Engineer: The target is a DUF2461 domain-containing protein from Bacteroidota: MKNTLQFLSRLKSNNNREWFEKNKKQYEISNDETKALAASLESLIREFDELEPSGTKIYRIYRDVRFSNDKTPYKITRSMSFTRAGEERRGGYYVQIQPGQSFLATGFWGPEPADLLHIRKQISQDSEQLRKVLDGKSFKSYFGELYGDQLKTAPKGFEKDDPAIDLLRYKQFILTHSFTDEEVLAPNFASLVAAGYKKAMPFLNCMTEMLITDLNGVPLIR

The starting nanobody, numbered sequentially along its chain, is: QVQLVESGGGSVQAGGSLRLSCVASGDTFRLQYMGWFRQAPGKEREGVAALYTGDRGTYYADSVKGRFTVSLDNAKNTVYLQMNSLKPEDTALYYCAATIFDVDNPLEPKNYGYWGQGTQVTVSA

Co-folded model of the target and the binder:
């Protein structure tokens, strides 16, 4: 990822079309690294999970400037995502590369209201398996707290004194882990990212099980 | 974690101006986009304006382009929405939002993980 970090650092200070065209070759070398990372991650993730055949996305470096007088037409990050296979698309994987600010994420972005309600019902009924995963020493040291807002009050249909109220107030369920530039530059960076995703599997499996079963543990999707 | 607090809402006559503020606190270092969203009674929440924190690139809904301006003061961790030439149709509860993720559409509410509580804007005919 060396050429990618170098290119993004230079782009930040030279974010205009003229400079980009003059440095197009360095962009292409950087973009080849980004594509190689995506291919490596797709292969590594498939060792422990199933991905949608068309679910890999490499985010474009171009910003949509049709609605802006903005003089900076390019993002200063490169990112990619991988959609987990299965009915109703139960989560995914994400990595973002930016000098000094690189990170991975995995989990369930913006679940549909019916899915969020179902997750909350499952957690309220039995939060023990999810708590075991989230409170594990190694897991918590690696991921920290879940990303995103919590409701200030109990969700509609749940009691303020629910033993799981802290979990019920989340609106999405996403894990993150930050990388240093030294880690991004390492020859094994793809393996470091994939290892992070693999550490999340107990969480992802727990959440998927809650989503695909009813409150009696009977499969909803056959 | 990130907390967002909006202020500056109120009532104005059509053609008037208001300036909304959103103070961000907590782990703001990794924010990629910040934006303003609104929800009128009986309608879906919609994107109004957003900015890319890396270089201050801006995005606007067609309905507000040329009338509203979004800006960021890094020193105060504050995002502003200057609203000029206000119309009764701009009446809504306005929300500040933020995301750490790269996005294709910065005006899509589903892309945002942090939200403020909202500030009411009311525009009289």
């Amino acid at each position: 990822m060396k050429n990618t970090l170098q290119f993004l650092s230079r782009l930040k200070s030279n974010n205009n079309r003229e400079w980009f065209e003059k440095n197009k070759k360095q962009y292409e070398i950087s973009n080849d690294e980004t594509k190689a990372l995506a291919a490596s991650l797709e292969s590594l993730i498939r060792e422990f999970d199933e991905l949608e055949p068309s679910g890999t996305k490499i985010y474009r470096i171009y910003r949509d400037v049709r609605f802006s007088n903005d003089k900076t037409p390019y993002k200063i990050t490169r990112s990619m995502s991988f959609t987990r296979a299965g009915e109703e698309r139960r989560g995914g994987y994400y990595v973002q590369i930016q000098p000094g600010q690189s990170f991975l994420a995995t989990g369930f972005w913006g679940p549909e209201p019916a899915d969020l309600l179902h997750i909350r019902k499952q957690i309220s009924q039995d939060s023990e398996q999810l708590r075991k995963v989230l409170d594990g020493k190694s897991f918590k040291s690696y991921f920290g707290e879940l990303y995103g807002d919590q409701l200030k009050t109990a969700p509609k249909g749940f009691e303020k004194d629910d033993p799981a109220i802290d979990l019920l107030r989340y609106k999405q369920f996403i894990l993150t882990h930050s990388f240093t530039d030294e880690e991004v530059l390492a020859p094994n960076f793809a393996s470091l990212v994939a290892a992070g995703y693999k550490k999340a599997m107990p969480f992802l499996n727990c959440m998927t099980e809650m989503l695909i079963t009813d409150l009696n543990g009977v499969p909803l999707i056959r | 974690q990130v907390q967002l607090v909006e202020s500056g809402g109120g009532s104005v006559q059509a053609g008037g101006s208001l300036r909304l503020s959103c103070v961000a606190s907590g782990d703001t270092f990794r924010l990629q986009y910040m934006g303003w969203f609104r929800q009128a009674p009986g309608k879906e929440r919609e994107g109004v304006a957003a900015l890319y924190t890396g270089d201050r690139g801006t995005y606007y809904a067609d309905s507000v382009k040329g009338r509203f301006t979004v800006s960021l003061d890094n020193a105060k961790n504050t995002v502003y929405l200057q609203m000029n030439s206000l119309k009764p149709e701009d009446t809504a509860l306005y929300y500040c939002a933020a995301t750490i993720f790269d996005v294709d559409n910065p005006l899509e509410p589903k892309n945002y993980g942090y939200w403020g509580q909202g500030t009411q804007v009311t525009v009289s005919a």

Analyst: All structures and binding changes here are computed predictions, not observations.

Engineer: The binder's G113, in CDR3, makes a backbone hydrogen bond with target D149. Can I order G113A without worrying about losing binding?

Analyst: Yes, predicted binding holds steady. Alanine keeps that bond and adds contact with target Y147, apparently too little to matter. The starting design remains the current lead.

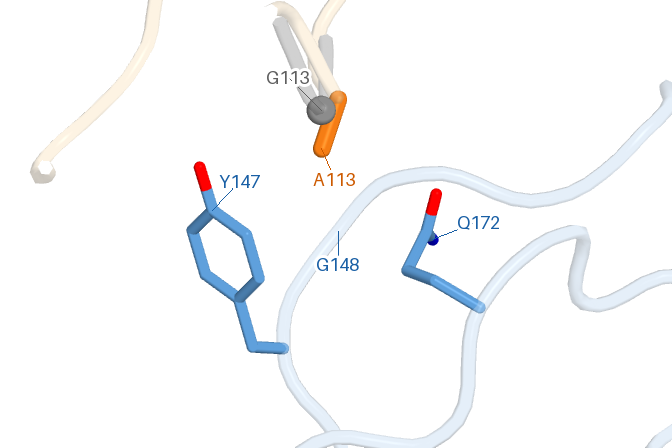
G113A is shown with target Y147, G148 and Q172, with the old side chain gray, the new one orange and target residues blue. In every panel, a dashed line is a polar contact in that particular model; the text follows the consensus of the predictions, so the two can differ.

Engineer: Y33 in CDR1 only grazes target K75. Could Y33T give the binder a tighter hold?

Analyst: Yes, a tighter hold is predicted, and this becomes the current lead. Threonine makes no lasting contact itself, but binder R30 gains a hydrogen bond to target T176, and binder Y59 meets target F67 and S68. Removing the bulky ring may let the loops settle differently.

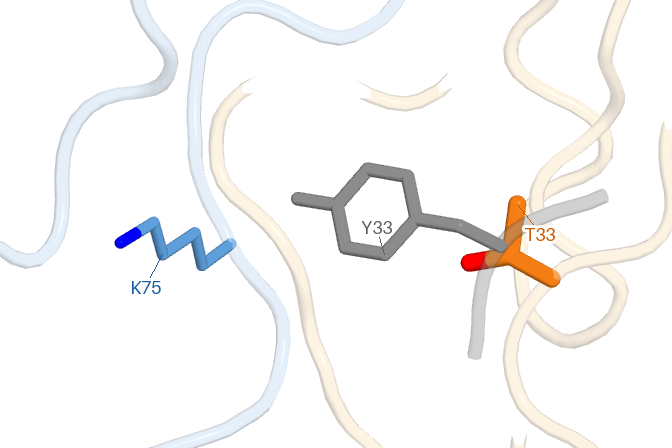
Y33T is shown with target K75.

Engineer: In CDR3, I100 rests against target F103 and Y147, and D104 forms a salt bridge with target K75. Does I100T with D104S improve binding?

Analyst: No, the prediction is a regression, so neither is kept. T100 retains its aromatic neighbors and hydrogen bonds to Y147, while S104 hydrogen bonds to K75 and the target's D64 backbone. Those bonds may not repay the lost charge pair and hydrophobic bulk, though the effects can't be separated.

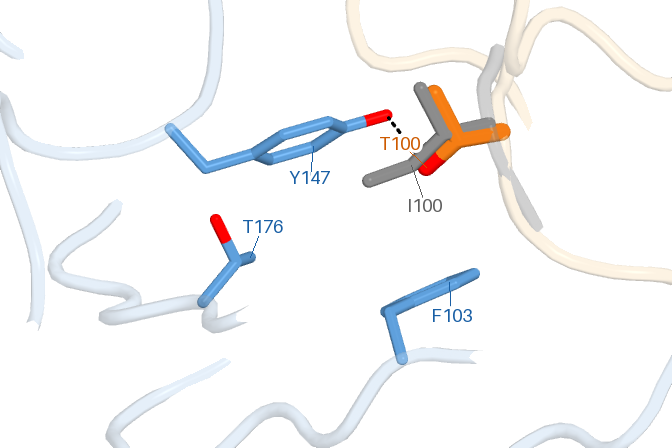
I100T is shown with target F103, Y147 and T176.

Engineer: In CDR2, R56 has no lasting target contact and G57 just brushes target T72. Does R56G with G57A disrupt association?

Analyst: No, it is predicted to promote association, and both enter the current lead. G56 makes no steady contact, and A57 only skims target R63 and T72. The contacts don't explain the gain; a change in the loop's preferred shape is one possibility.

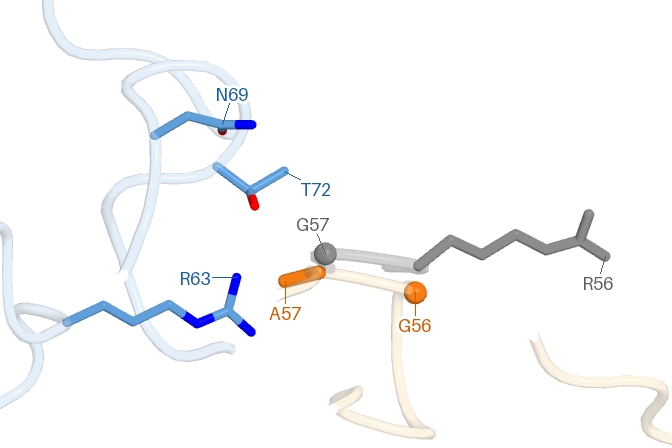
R56G and G57A are shown with target R63, N69 and T72.

Engineer: D55 in CDR2 forms a salt bridge with target R63 and touches target I76. How does D55E change binding?

Analyst: It erodes predicted binding and is dropped. Glutamate still touches I76 but loses the salt bridge. The charge is unchanged, so the longer side chain probably misplaces it.

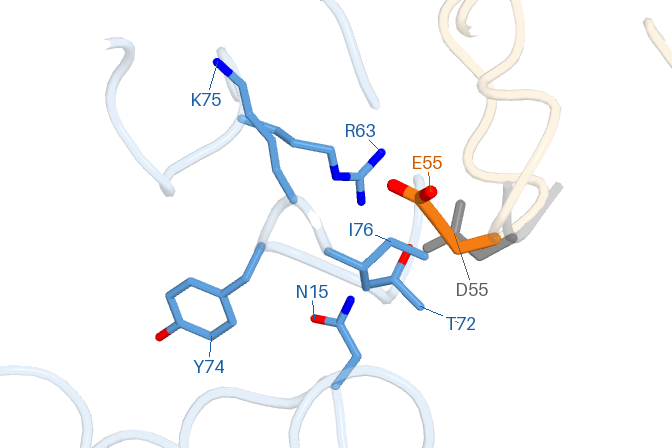
D55E is shown with target N15, R63, T72 and I76.

Engineer: R30 in CDR1 lies against target F103, Y147 and T176, hydrogen bonding to T176 and S178. D102 in CDR3 forms a salt bridge with target K75 and a hydrogen bond with S79. Can I order R30H with D102R without losing binding?

Analyst: No, predicted binding drops sharply, so the current lead stands. The complex can't be modelled reliably, leaving the new contacts unknown. Arginine near K75 would plausibly be repelled, and histidine lacks R30's reach, but either could be responsible.

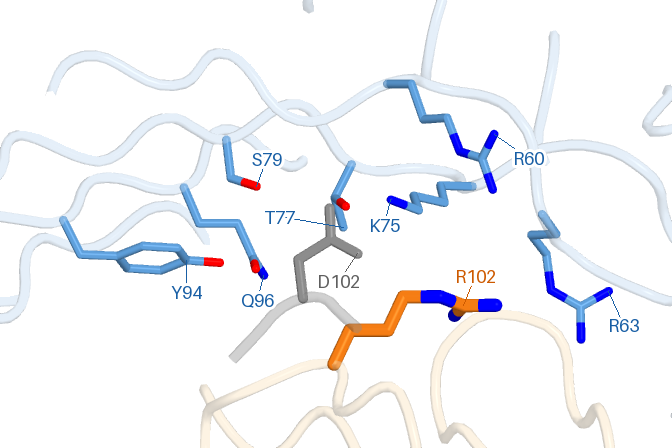
D102R is shown with target R60, R63, K75, S79 and Y94.

Engineer: A57 sits lightly against target R63 and T72, and N105 in CDR3 touches target F67. Could A57Y with N105G tighten the hold?

Analyst: No, the modelled hold is looser, and both are discarded. Tyrosine contacts target R63, S68, D70 and T72 and hydrogen bonds to the D70 backbone, while G105 loses touch with the target. More contact at 57 doesn't rescue the pair; the ring may crowd CDR2, or glycine may loosen CDR3.

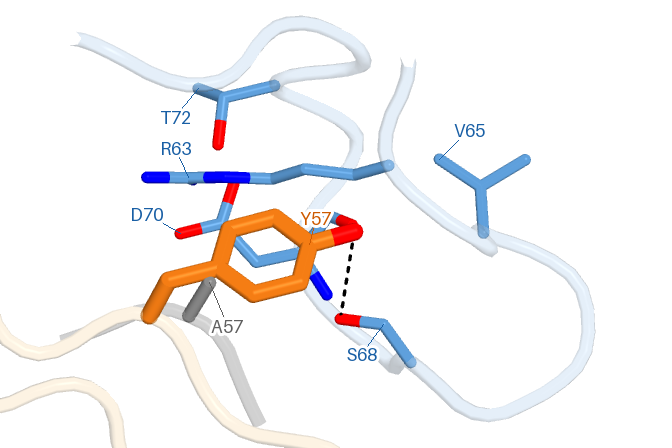
A57Y is shown with target R63, S68, D70 and T72.

Engineer: R30 hydrogen bonds to target T176 and S178, and D104 now has salt bridges with target K57 and K75. Is R30K with D104F an improvement?

Analyst: No, a regression is predicted, and neither carries forward. K30 only grazes target Q101 and S178, while F104 lies against target R63 and D64 without the salt bridges. Lysine lacks arginine's flat, hydrogen-bonding head, and phenylalanine can't pair with a positive charge as aspartate does, so both may contribute.

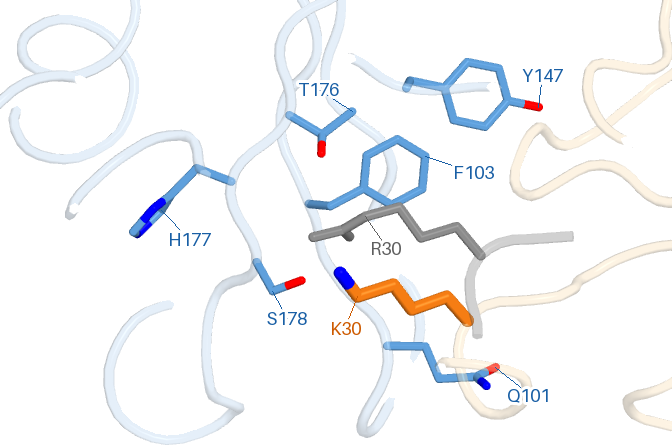
R30K is shown with target F103, Y147, T176 and S178.

Engineer: Q32 in CDR1 hydrogen bonds to target Q96. Does Q32N disrupt association?

Analyst: No, predicted association is essentially unaffected, and the current lead stays. The shorter amide loses the bond and merely brushes target T77 and Q96, suggesting that this bond contributes little.

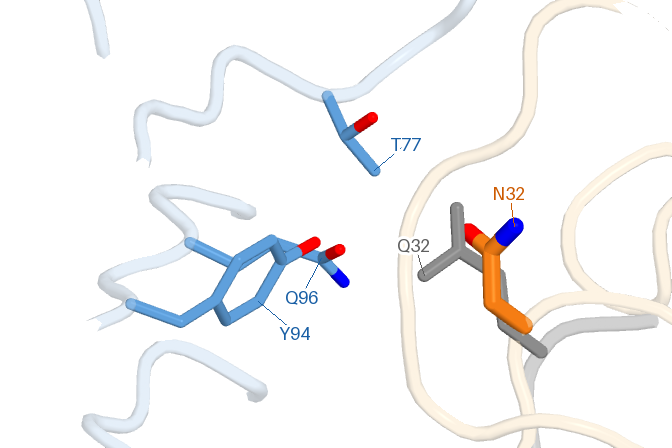
Q32N is shown with target T77, Y94 and Q96.

Engineer: Y114 in CDR3 lies along target Y147, G148 and D149 and hydrogen bonds to the Y147 backbone. What does Y114H do to binding?

Analyst: It leaves predicted binding about as is, and isn't adopted. Histidine covers the same residues without that bond, so a ring on this loop seems to matter more than the hydroxyl.

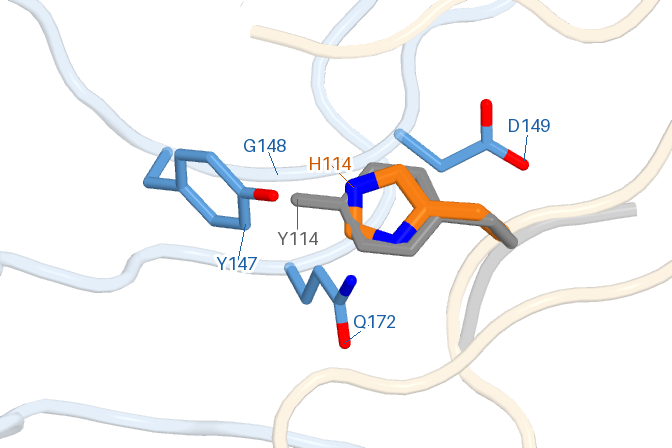
Y114H is shown with target Y147, G148, D149 and Q172.

Engineer: R30 contacts target F103, Y147, T176 and S178, and D55 pairs with target R63. Can I safely order R30Q with D55I?

Analyst: No, binding is expected to drop, so the current lead is unchanged. Q30 keeps only a hydrogen bond to S178. I55 nestles against target R63, T72 and I76 but can't form the salt bridge. That loss echoes D55E, though reduced contact at 30 could matter too.

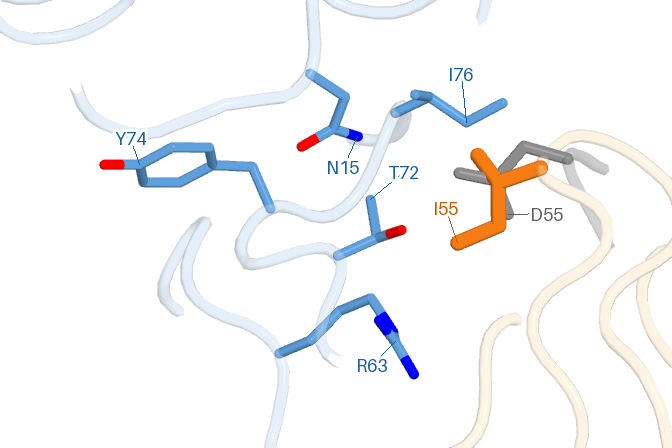
D55I is shown with target R63, T72, Y74 and I76.

Engineer: Y52 in CDR2 leans on target R63, and Y114 hydrogen bonds to the target's Y147 backbone. Could Y52G with Y114F give a tighter hold?

Analyst: No, the predicted hold stays similar, and the pair isn't kept. G52 loses its contact, while F114 still covers target Y147 through D149 without the bond. Both the ring at 52 and the hydroxyl at 114 look dispensable, unless opposing effects cancel.

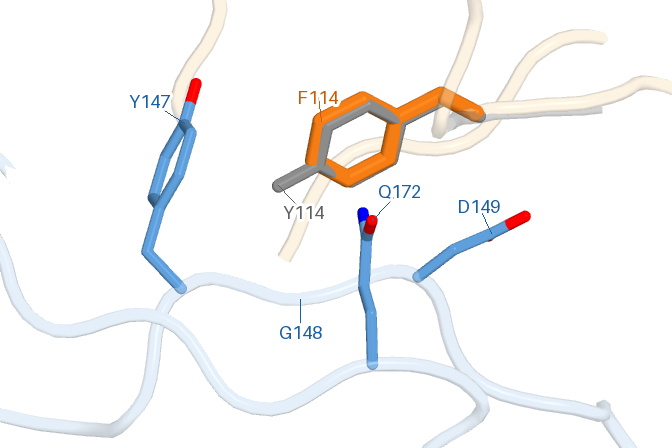
Y114F is shown with target Y147, G148, D149 and Q172.

Engineer: T33 has no steady target contact, and Y114 lies along target Y147 through D149. Does T33A with Y114F improve binding?

Analyst: Yes, an improvement is predicted, and both join the current lead. A33 makes no steady contact either, and F114 stays on its loop. Elsewhere, binder Q1 and the F29 backbone gain hydrogen bonds to target Y170 and Q101, respectively. Shrinking 33 again may help the binder seat itself, but neither substitution appears alone, so the credit goes to the pair.

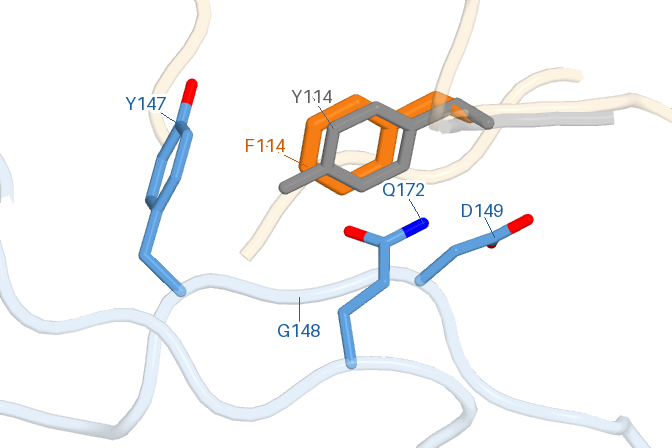
Y114F is shown with target Y147, G148, D149 and Q172.

Engineer: D102 touches target Y59, pairs with K75 and hydrogen bonds to S79, while F114 covers target Y147 through D149. Does D102M with F114S disrupt association?

Analyst: Yes, severely in the prediction, and both are rejected. M102 touches target K75 and T77 but loses the salt bridge and the S79 bond, and S114 hardly reaches its loop. Losing the charge, the ring or both probably explains it.

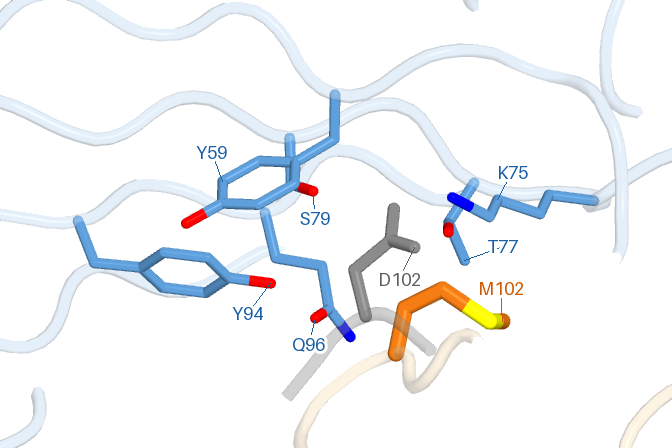
D102M is shown with target Y59, K75, T77 and S79.

Engineer: D102 engages target K75 and S79, and the G113 backbone now hydrogen bonds to target Q172. How does D102Y with G113Q change binding?

Analyst: It greatly erodes predicted binding, so the current lead stays. Q113 keeps its backbone bond and adds contact with Q172. Y102 touches K75 and retains a backbone bond to target Y94, but loses the salt bridge and the S79 bond. Every replacement of D102 accompanies a large predicted loss, which implicates the aspartate, although it never changes alone.

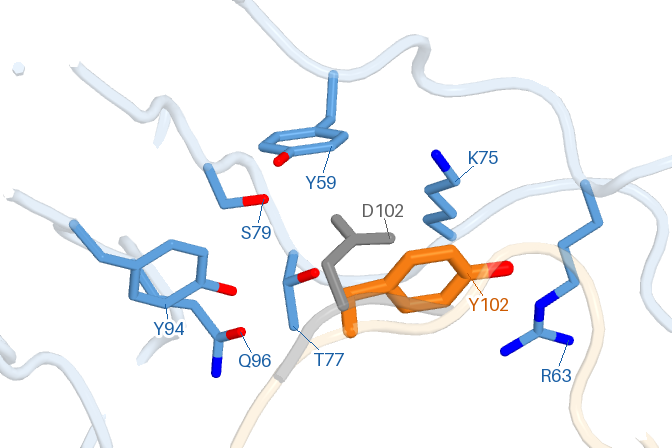
D102Y is shown with target Y59, K75, S79 and Y94.

Engineer: Which design is best overall?

Analyst: The one carrying Y33A, R56G, G57A and Y114F relative to the start. Its predicted binding is far better, with a confidently modelled interface: QVQLVESGGGSVQAGGSLRLSCVASGDTFRLQAMGWFRQAPGKEREGVAALYTGDGATYYADSVKGRFTVSLDNAKNTVYLQMNSLKPEDTALYYCAATIFDVDNPLEPKNYGFWGQGTQVTVSA

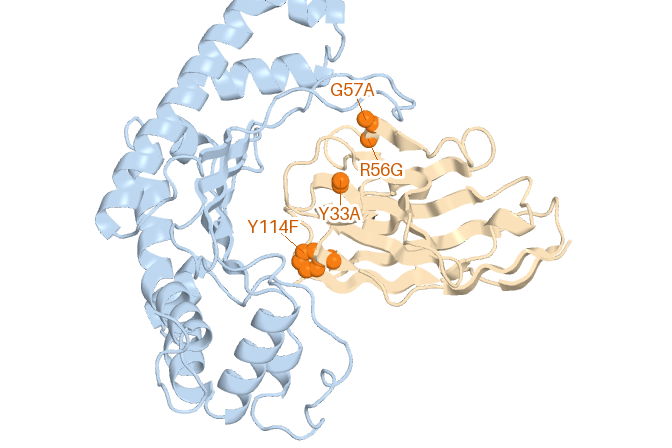
The whole final complex is shown with the target pale blue, the binder pale orange and side chains that differ from the start as orange spheres.

Engineer: What does this target want from a binder?

Analyst: The predictions favor aspartates facing its basic residues: binder D102 at target K75 and S79, D55 at target R63, and D104 at target R60 and K75. They favor arginine at binder 30, reaching target F103, T176 and S178, and a ring at 114 along target Y147 through D149. Binder I100 meets target F103 and Y147, and F101 meets target Y94, W109 and I174, so hydrophobic side chains seem suited there, though 101 is never varied.

The best designs have small residues at binder 33, 56 and 57, while 32 tolerates asparagine and 113 alanine. The predictions argue against lengthening D55, removing the acidic charges or replacing R30, although most of that evidence comes from paired substitutions. Extra contacts alone don't ensure better predicted binding.